Seminar notes on a nanobody against an LprI family protein

Our target is a lysozyme inhibitor LprI family protein from Sphingomonadaceae, possibly one domain of it: MLSALLLLLAQDKPIDCDKDQSQLALNICADEAFQAADAALNRQWGISYARMKALDFSYDKDRREGDRSLGYAPALLESQRAWLKYRGAQCAVEGQYMRGGSGEPMLYSTCMAGLTRDRTNFLAKLLEDR

Our starting nanobody, numbered sequentially along the chain, is: QVQLVESGGGSVQAGGSLRLSCAASGNIFGIIYLGWFRQAPGKEREGVAALIRQALLTYYADSVKGRFTVSLDNAKNTVYLQMNSLKPEDTALYYCAANVFLNFLGPLNPAAYNYWGQGTQVTVSA

The two are predicted to dock like this:
């Protein structure tokens, strides 16, 4: 049974991510960088997915007989699901470079932050090309 | 193997600015830390500014905080050091460095790094 007290104790540690270079601080700060990147991804996903649905709605108004194309939004959703599995698996591999060491969480989280930022940029760039 | 090439050094008067560049090439996917170090004559090499590449976490020596900014252009695989409000004490040979394996040393520790550029001279006159 996990308690809210354990979560509160974790929040009481003042980590200065600008200065503290201990491995514990680096692990925590890398996770915070990932959490920020993930929040940005979720915001961009909503925008990009809604645009793809709008393009599909416009296309469907003039769809010809026998056109069985899937559509922009379903294709993007499948791509996003596959990418999420890829993100977790790839960053697990990068964490293994420090298997058994205190730096493994840092490697995992920095990989997660970087891949997530790159995906957010891809989703945003899709809107520029249309 | 990673190659690092610095540029942008030169002479300026106190209060001036310079921007150093470090182009990274080779097997760069594994880079964890990117850092700037400096060595004045008769002194040991010291950390100036560094970043954790994929997280974009940045670290500065106290002596340069607020005056220097490290940044990364992923598209060009180039790290920059913007140096403002330069002082004669900033005169040194500046090195770009990278690591691809953690050895549990912080980003401003030169012993954390396995790849080094040849250096670029910065001279600040009074």
């Amino acid at each position: 049974m996990l308690s809210a007290l354990l979560l509160l104790l974790a929040q009481d540690k003042p980590i200065d991510c600008d200065k503290d270079q201990s491995q514990l601080a680096l692990n925590i700060c890398a996770d915070e960088a990932f959490q920020a990147a993930d929040a940005a991804l979720n915001r961009q996903w909503g925008i990009s997915y809604a645009r793809m649905k709008a393009l599909d709605f416009s296309y469907d108004k003039d769809r010809r007989e026998g056109d069985r194309s899937l559509g922009y939004a379903p294709a993007l959703l499948e791509s996003q699901r596959a990418w999420l599995k890829y993100r977790g698996a790839q960053c697990a591999v990068e964490g293994q470079y420090m298997r058994g060491g205190s730096g493994e969480p840092m490697l995992y989280s920095t990989c997660m932050a970087g891949l997530t930022r790159d995906r957010t940029n891809f989703l945003a760039k899709l809107l520029e090309d249309r | 193997q990673v190659q690092l090439v610095e540029s942008g050094g030169g002479s300026v008067q106190a209060g001036g600015s310079l921007r150093l560049s470090c182009a990274a090439s080779g097997n760069i996917f594994g880079i964890i830390y990117l850092g700037w170090f400096r060595q004045a004559p008769g002194k040991e090499r010291e950390g100036v500014a560094a970043l954790i590449r994929q997280a974009l976490l940045t670290y500065y020596a106290d002596s340069v905080k607020g005056r220097f900014t490290v940044s990364l252009d992923n598209a060009k695989n180039t790290v920059y050091l913007q140096m403002n409000s330069l002082k004669p004490e900033d005169t040194a040979l500046y090195y770009c460095a990278a690591n691809v394996f953690l050895n549990f040393l912080g980003p401003l520790n030169p012993a954390a790094y396995n790849y080094w550029g040849q250096g670029t001279q910065v001279t600040v006159s009074a």

The structures here are computed, so every effect on binding is a prediction too.

We look first at Y59W, which is predicted to reduce binding. The binder's Y59, in CDR2, rests against target D18, Q21 and L26. With tryptophan, no reliable pose emerges, perhaps because the larger ring fits poorly. We keep the starting sequence as the working design.

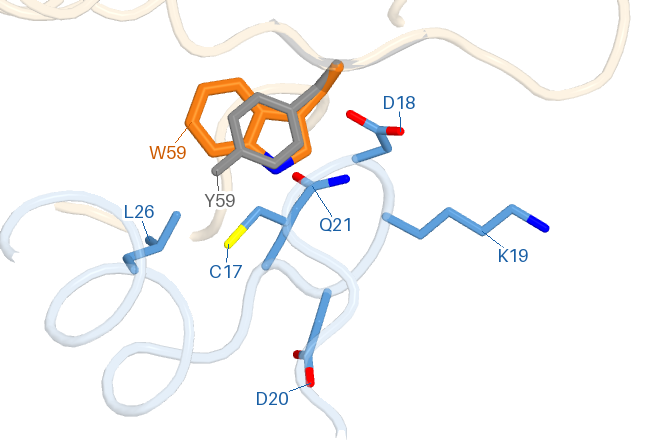
Y59W overlaid on the earlier pose near target D18, Q21 and L26, with the old side chain gray, the new one orange and target residues blue. Throughout, dashed lines are the polar contacts of just the one model drawn; the discussion ignores those that don't recur across predictions.

This mutant combines L57F, L102K and F104S, and the predicted verdict is destabilizing. Originally, L57 touches target C29, while in CDR3 L102 meets target M98, M106 and L107, and F104 meets target Q23, M98 and S102. The mutant has no dependable pose, and we cannot single out a cause.

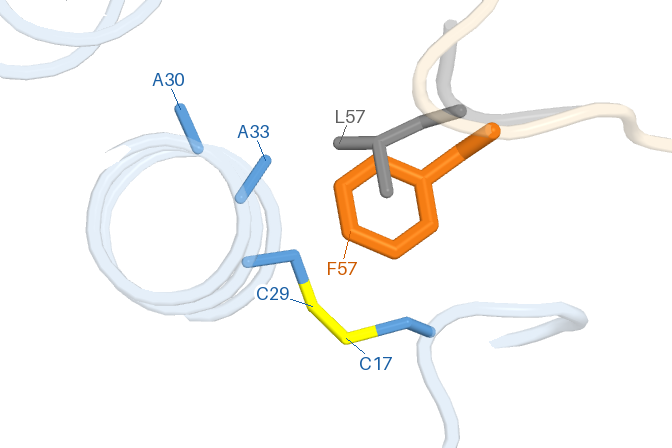
L57F beside target C17, C29, A30 and A33.

Consider L102D, which is expected to worsen binding. The leucine lies against the target's greasy M98, M106 and L107, and with aspartate the docking becomes uncertain. Burying a charge among those side chains is probably costly.

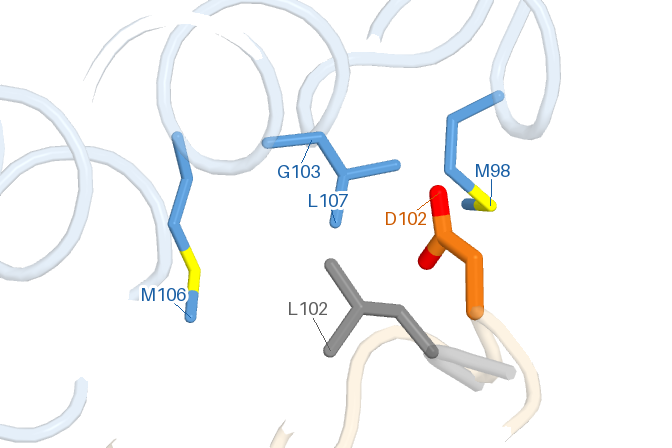
L102D overlaid on the earlier pose, with target M98, G103, M106 and L107.

Now take I52L with L57K, where the prediction is weaker binding. These CDR2 residues start against target M106 and C29, respectively. The mutant finds no convincing placement; either the altered branching or the new charge could disturb that packing.

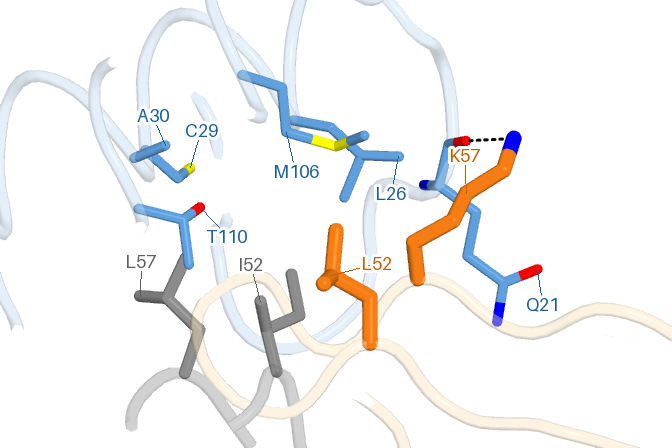
I52L and L57K near target L26, C29 and M106.

The substitutions here are I52Y, L102A and F104Y, and the computed verdict is unfavorable. All three original side chains touch target M98 or M106, and the mutant's pose is unresolved. Shrinking one while enlarging the others may spoil the fit around these methionines.

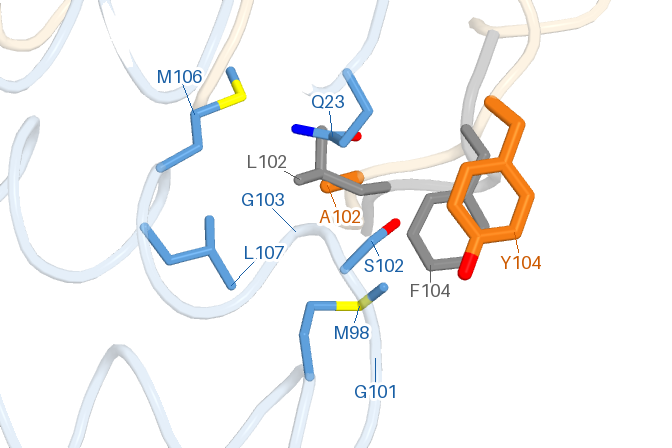
F104Y and L102A overlaid on the earlier pose, near target Q23, M98, M106 and L107.

Consider G106L in CDR3, which is modeled to bind less well. The binder's glycine only grazes target Q21, and leucine leaves us without a trustworthy pose. There may be too little room for a large side chain.

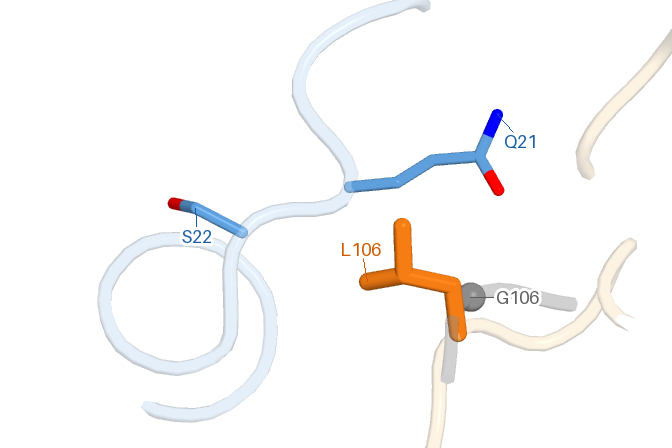
G106L beside target Q21 and S22.

We turn to L56P, and the predicted call is reduced binding. The binder's L56 leans on target R117, whereas the proline mutant cannot be placed reliably. Proline shortens the side chain and constrains the backbone, and either could unsettle CDR2.

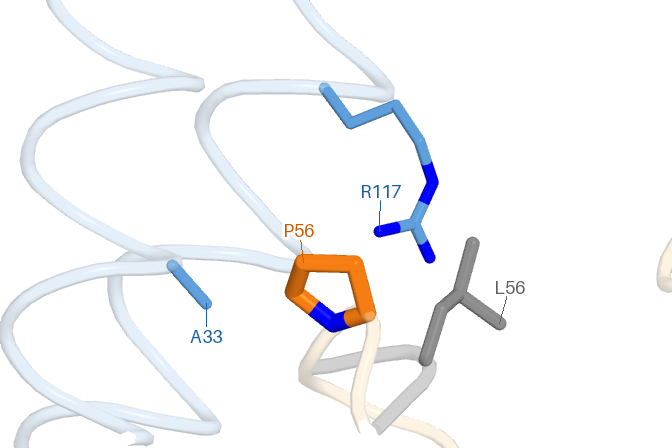
L56P overlaid on the earlier pose, with target A33 and R117.

This mutant carries F29S, Q54F and L102S, predicted together to be destabilizing. The binder's F29 has no lasting contact, but Q54 touches target T110 and G114 and shares a backbone hydrogen bond with R117. No clear pose survives. Losing hydrophobic L102 is a plausible cause, though it is not isolated here.

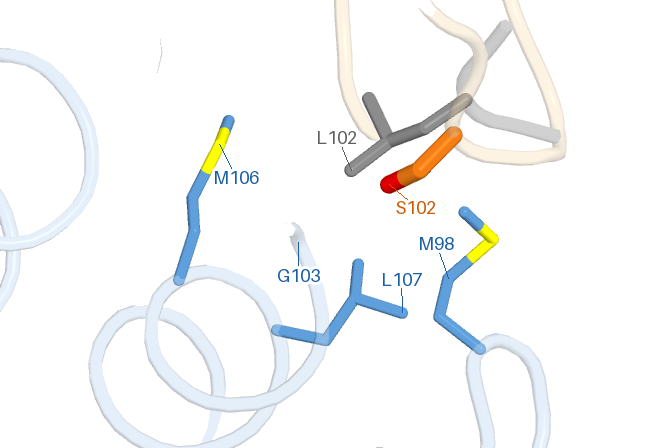
L102S overlaid on the earlier pose, with target M98, M106 and L107.

Consider A55S, G106E and L108E, which together are expected to weaken binding. The binder's A55 touches target T110, G106 brushes target Q21, and L108 both packs against that glutamine and shares a backbone hydrogen bond with it. The mutant docks uncertainly, possibly because polar groups intrude on close packing.

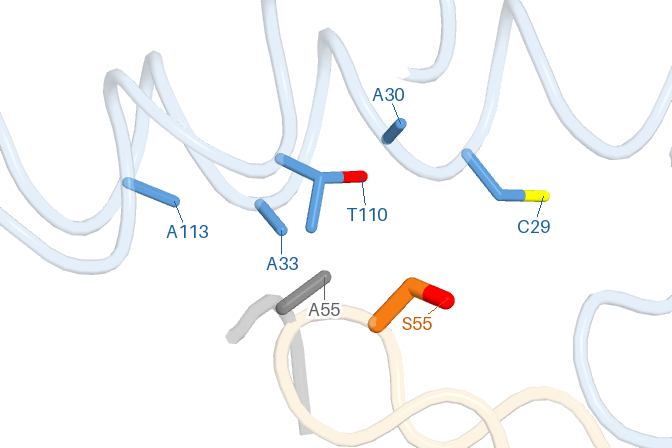
A55S near target A33, T110 and A113.

Let us look at T58I with Y59L, for which the prediction is poorer binding. The binder's T58 only skims target C17 and D18, while Y59 lies along the same loop. The new pair yields no credible pose. Losing the flat ring may matter, but the substitutions cannot be separated.

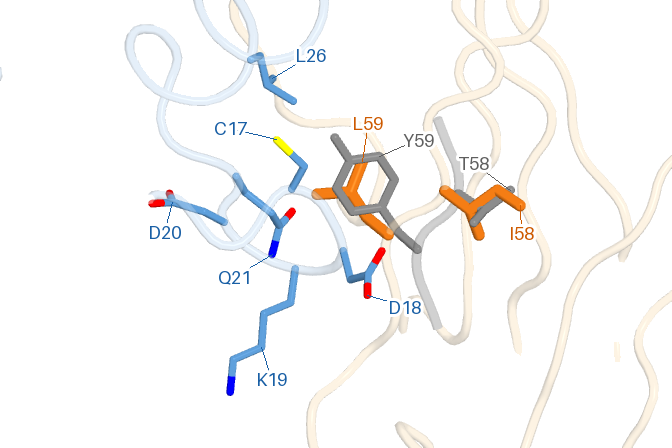
T58I and Y59L beside target C17, D18, Q21 and L26.

The change here is I52P with F104M, and the modeled verdict is destabilizing. The original residues touch target M106 and M98, respectively, and the mutant has no settled pose. Proline could distort the start of CDR2, though methionine may also contribute. The working design is still our starting sequence.

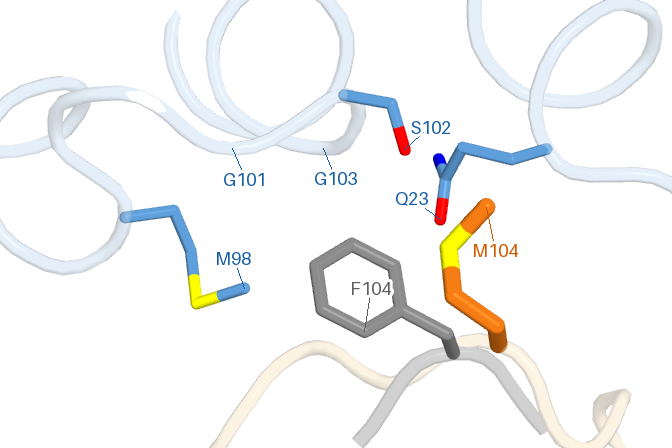
F104M overlaid on the earlier pose, near target Q23, M98 and S102.

Consider F104E, which is predicted to improve binding greatly. Phenylalanine simply packs against target Q23, M98 and S102. Glutamate instead hydrogen bonds to both the side chain and the backbone of target S102. A carboxylate is a good acceptor, and it seems to satisfy donors in this loop that the ring cannot. This mutant becomes the working design.

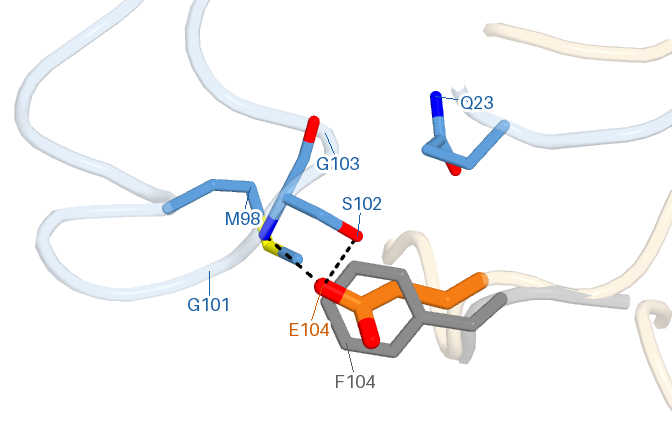
F104E with target Q23, M98, G101, S102 and G103.

On that background we look at A55V with G106V, and the call is a large predicted loss of binding. The small original residues sit by target T110 and Q21, respectively. With valines there, the pose is no longer dependable, which suggests crowding at one or both sites.

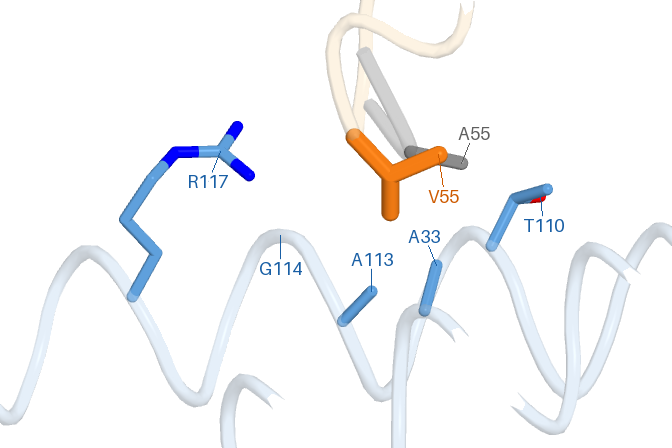
A55V overlaid on the earlier pose, near target T110, A113 and G114.

This mutant combines F29Y, Q54R and G106A, and the predicted verdict is stabilizing. Arginine keeps the glutamine's contact with target T110 and the backbone hydrogen bond with R117, and adds packing on C111 and a salt bridge to E94. The binder's A106 now nestles against target Q21, while Y29, like F29, makes no lasting contact. The salt bridge is an attractive explanation, but alanine may help too. All three enter the working design.

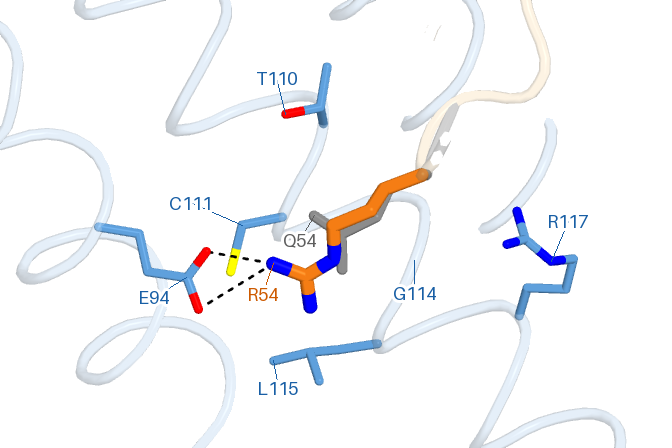
Q54R with target E94, T110, C111 and R117.

Consider R54K with Y59F, which is expected to leave binding about the same. Lysine retains the salt bridge to target E94 and the contacts with T110 and R117, but loses C111. Phenylalanine keeps the tyrosine's partners and adds target K19. Elsewhere, the binder's Y33 and I52 lose touch with target M106. A positive charge and an aromatic ring appear sufficient at these sites, although opposing effects could cancel. The working design keeps R54 and Y59.

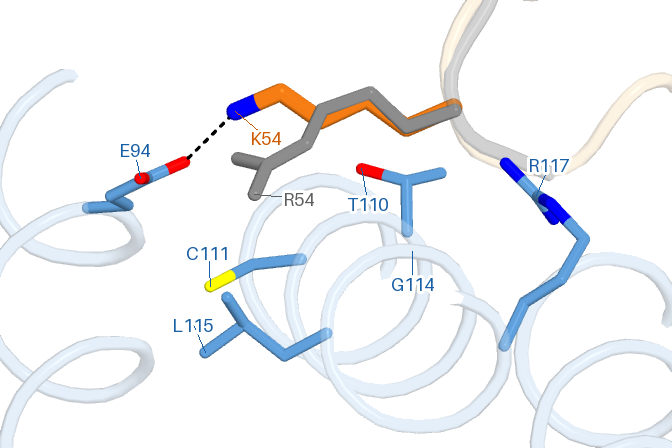
R54K with target E94, T110, C111 and R117.

Now we look at G30F with N99Q, and the predicted call is enhanced binding. In CDR1, the binder's G30 has no steady partner, whereas F30 lies against target Y97. Binder position 99 makes no persistent contact before or after. Meanwhile, the binder's Y29 comes to rest on target E94, and A55 loses its contact with target T110. The aromatic pairing probably helps, though an indirect effect of Q99 remains possible. Both substitutions join the working design.

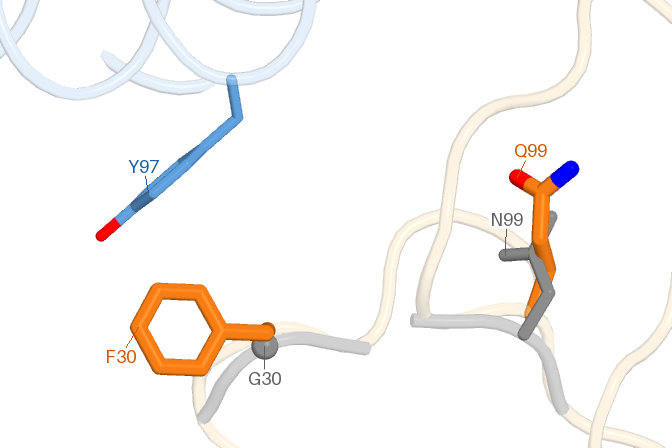
G30F and N99Q, with target Y97.

The substitution here is Y59R, and the computed verdict is destabilizing. Arginine hydrogen bonds to the backbone of target C17 and D20 and touches C17, D18, K19 and Q21, but gives up the tyrosine's contact with L26. The new bonds apparently do not repay the loss of a rigid ring against that leucine. We keep tyrosine.

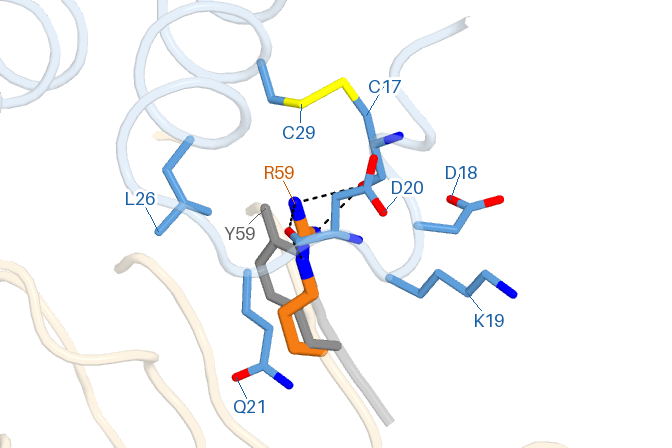
Y59R beside target C17, D18, K19, D20, Q21 and L26.

The best design overall therefore carries F29Y, G30F, Q54R, N99Q, F104E and G106A. It is predicted to bind far better than the start, with a confidently modeled interface.

Its sequence is: QVQLVESGGGSVQAGGSLRLSCAASGNIYFIIYLGWFRQAPGKEREGVAALIRRALLTYYADSVKGRFTVSLDNAKNTVYLQMNSLKPEDTALYYCAAQVFLNELAPLNPAAYNYWGQGTQVTVSA

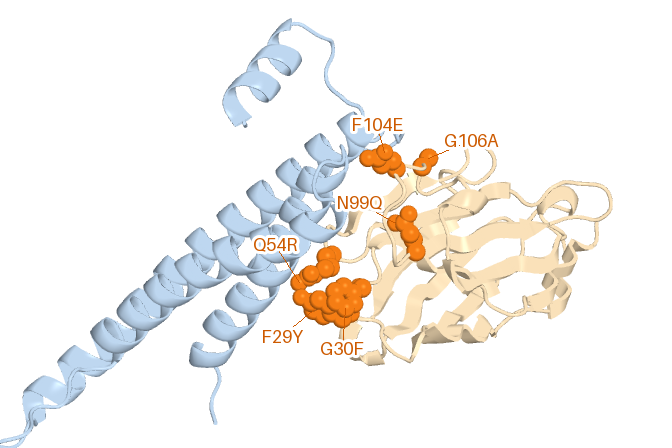
The final complex, with the target pale blue, the binder pale orange and the side chains that differ from the start as orange spheres.

So what does this target want? The predictions favor hydrophobic side chains against its M98, M106 and L107, supplied by the binder's L102, I32, Y33 and I52. Beside that patch, they favor glutamate at binder position 104, which in the final model hydrogen bonds to target S102 and G103. This is the clearest gain from a single substitution.

They also favor a long, positive side chain at binder position 54, reaching target E94, which the binder's Y29 finally hydrogen bonds to as well. Aromatic rings suit binder position 30, against target Y97, and position 59, against target Q21 and L26. The support for positions 29, 30 and 54 comes from combined substitutions. The binder's A106, P107 and L108 gather around target Q21, while L56 and L57 cover target R117 and C29.

On the binder, the predictions argue against aspartate at 102, proline at 56, tryptophan or arginine at 59, and leucine at 106. More tentatively, they favor keeping 55 and 106 as small as alanine, and avoiding short, polar or charged replacements for L102.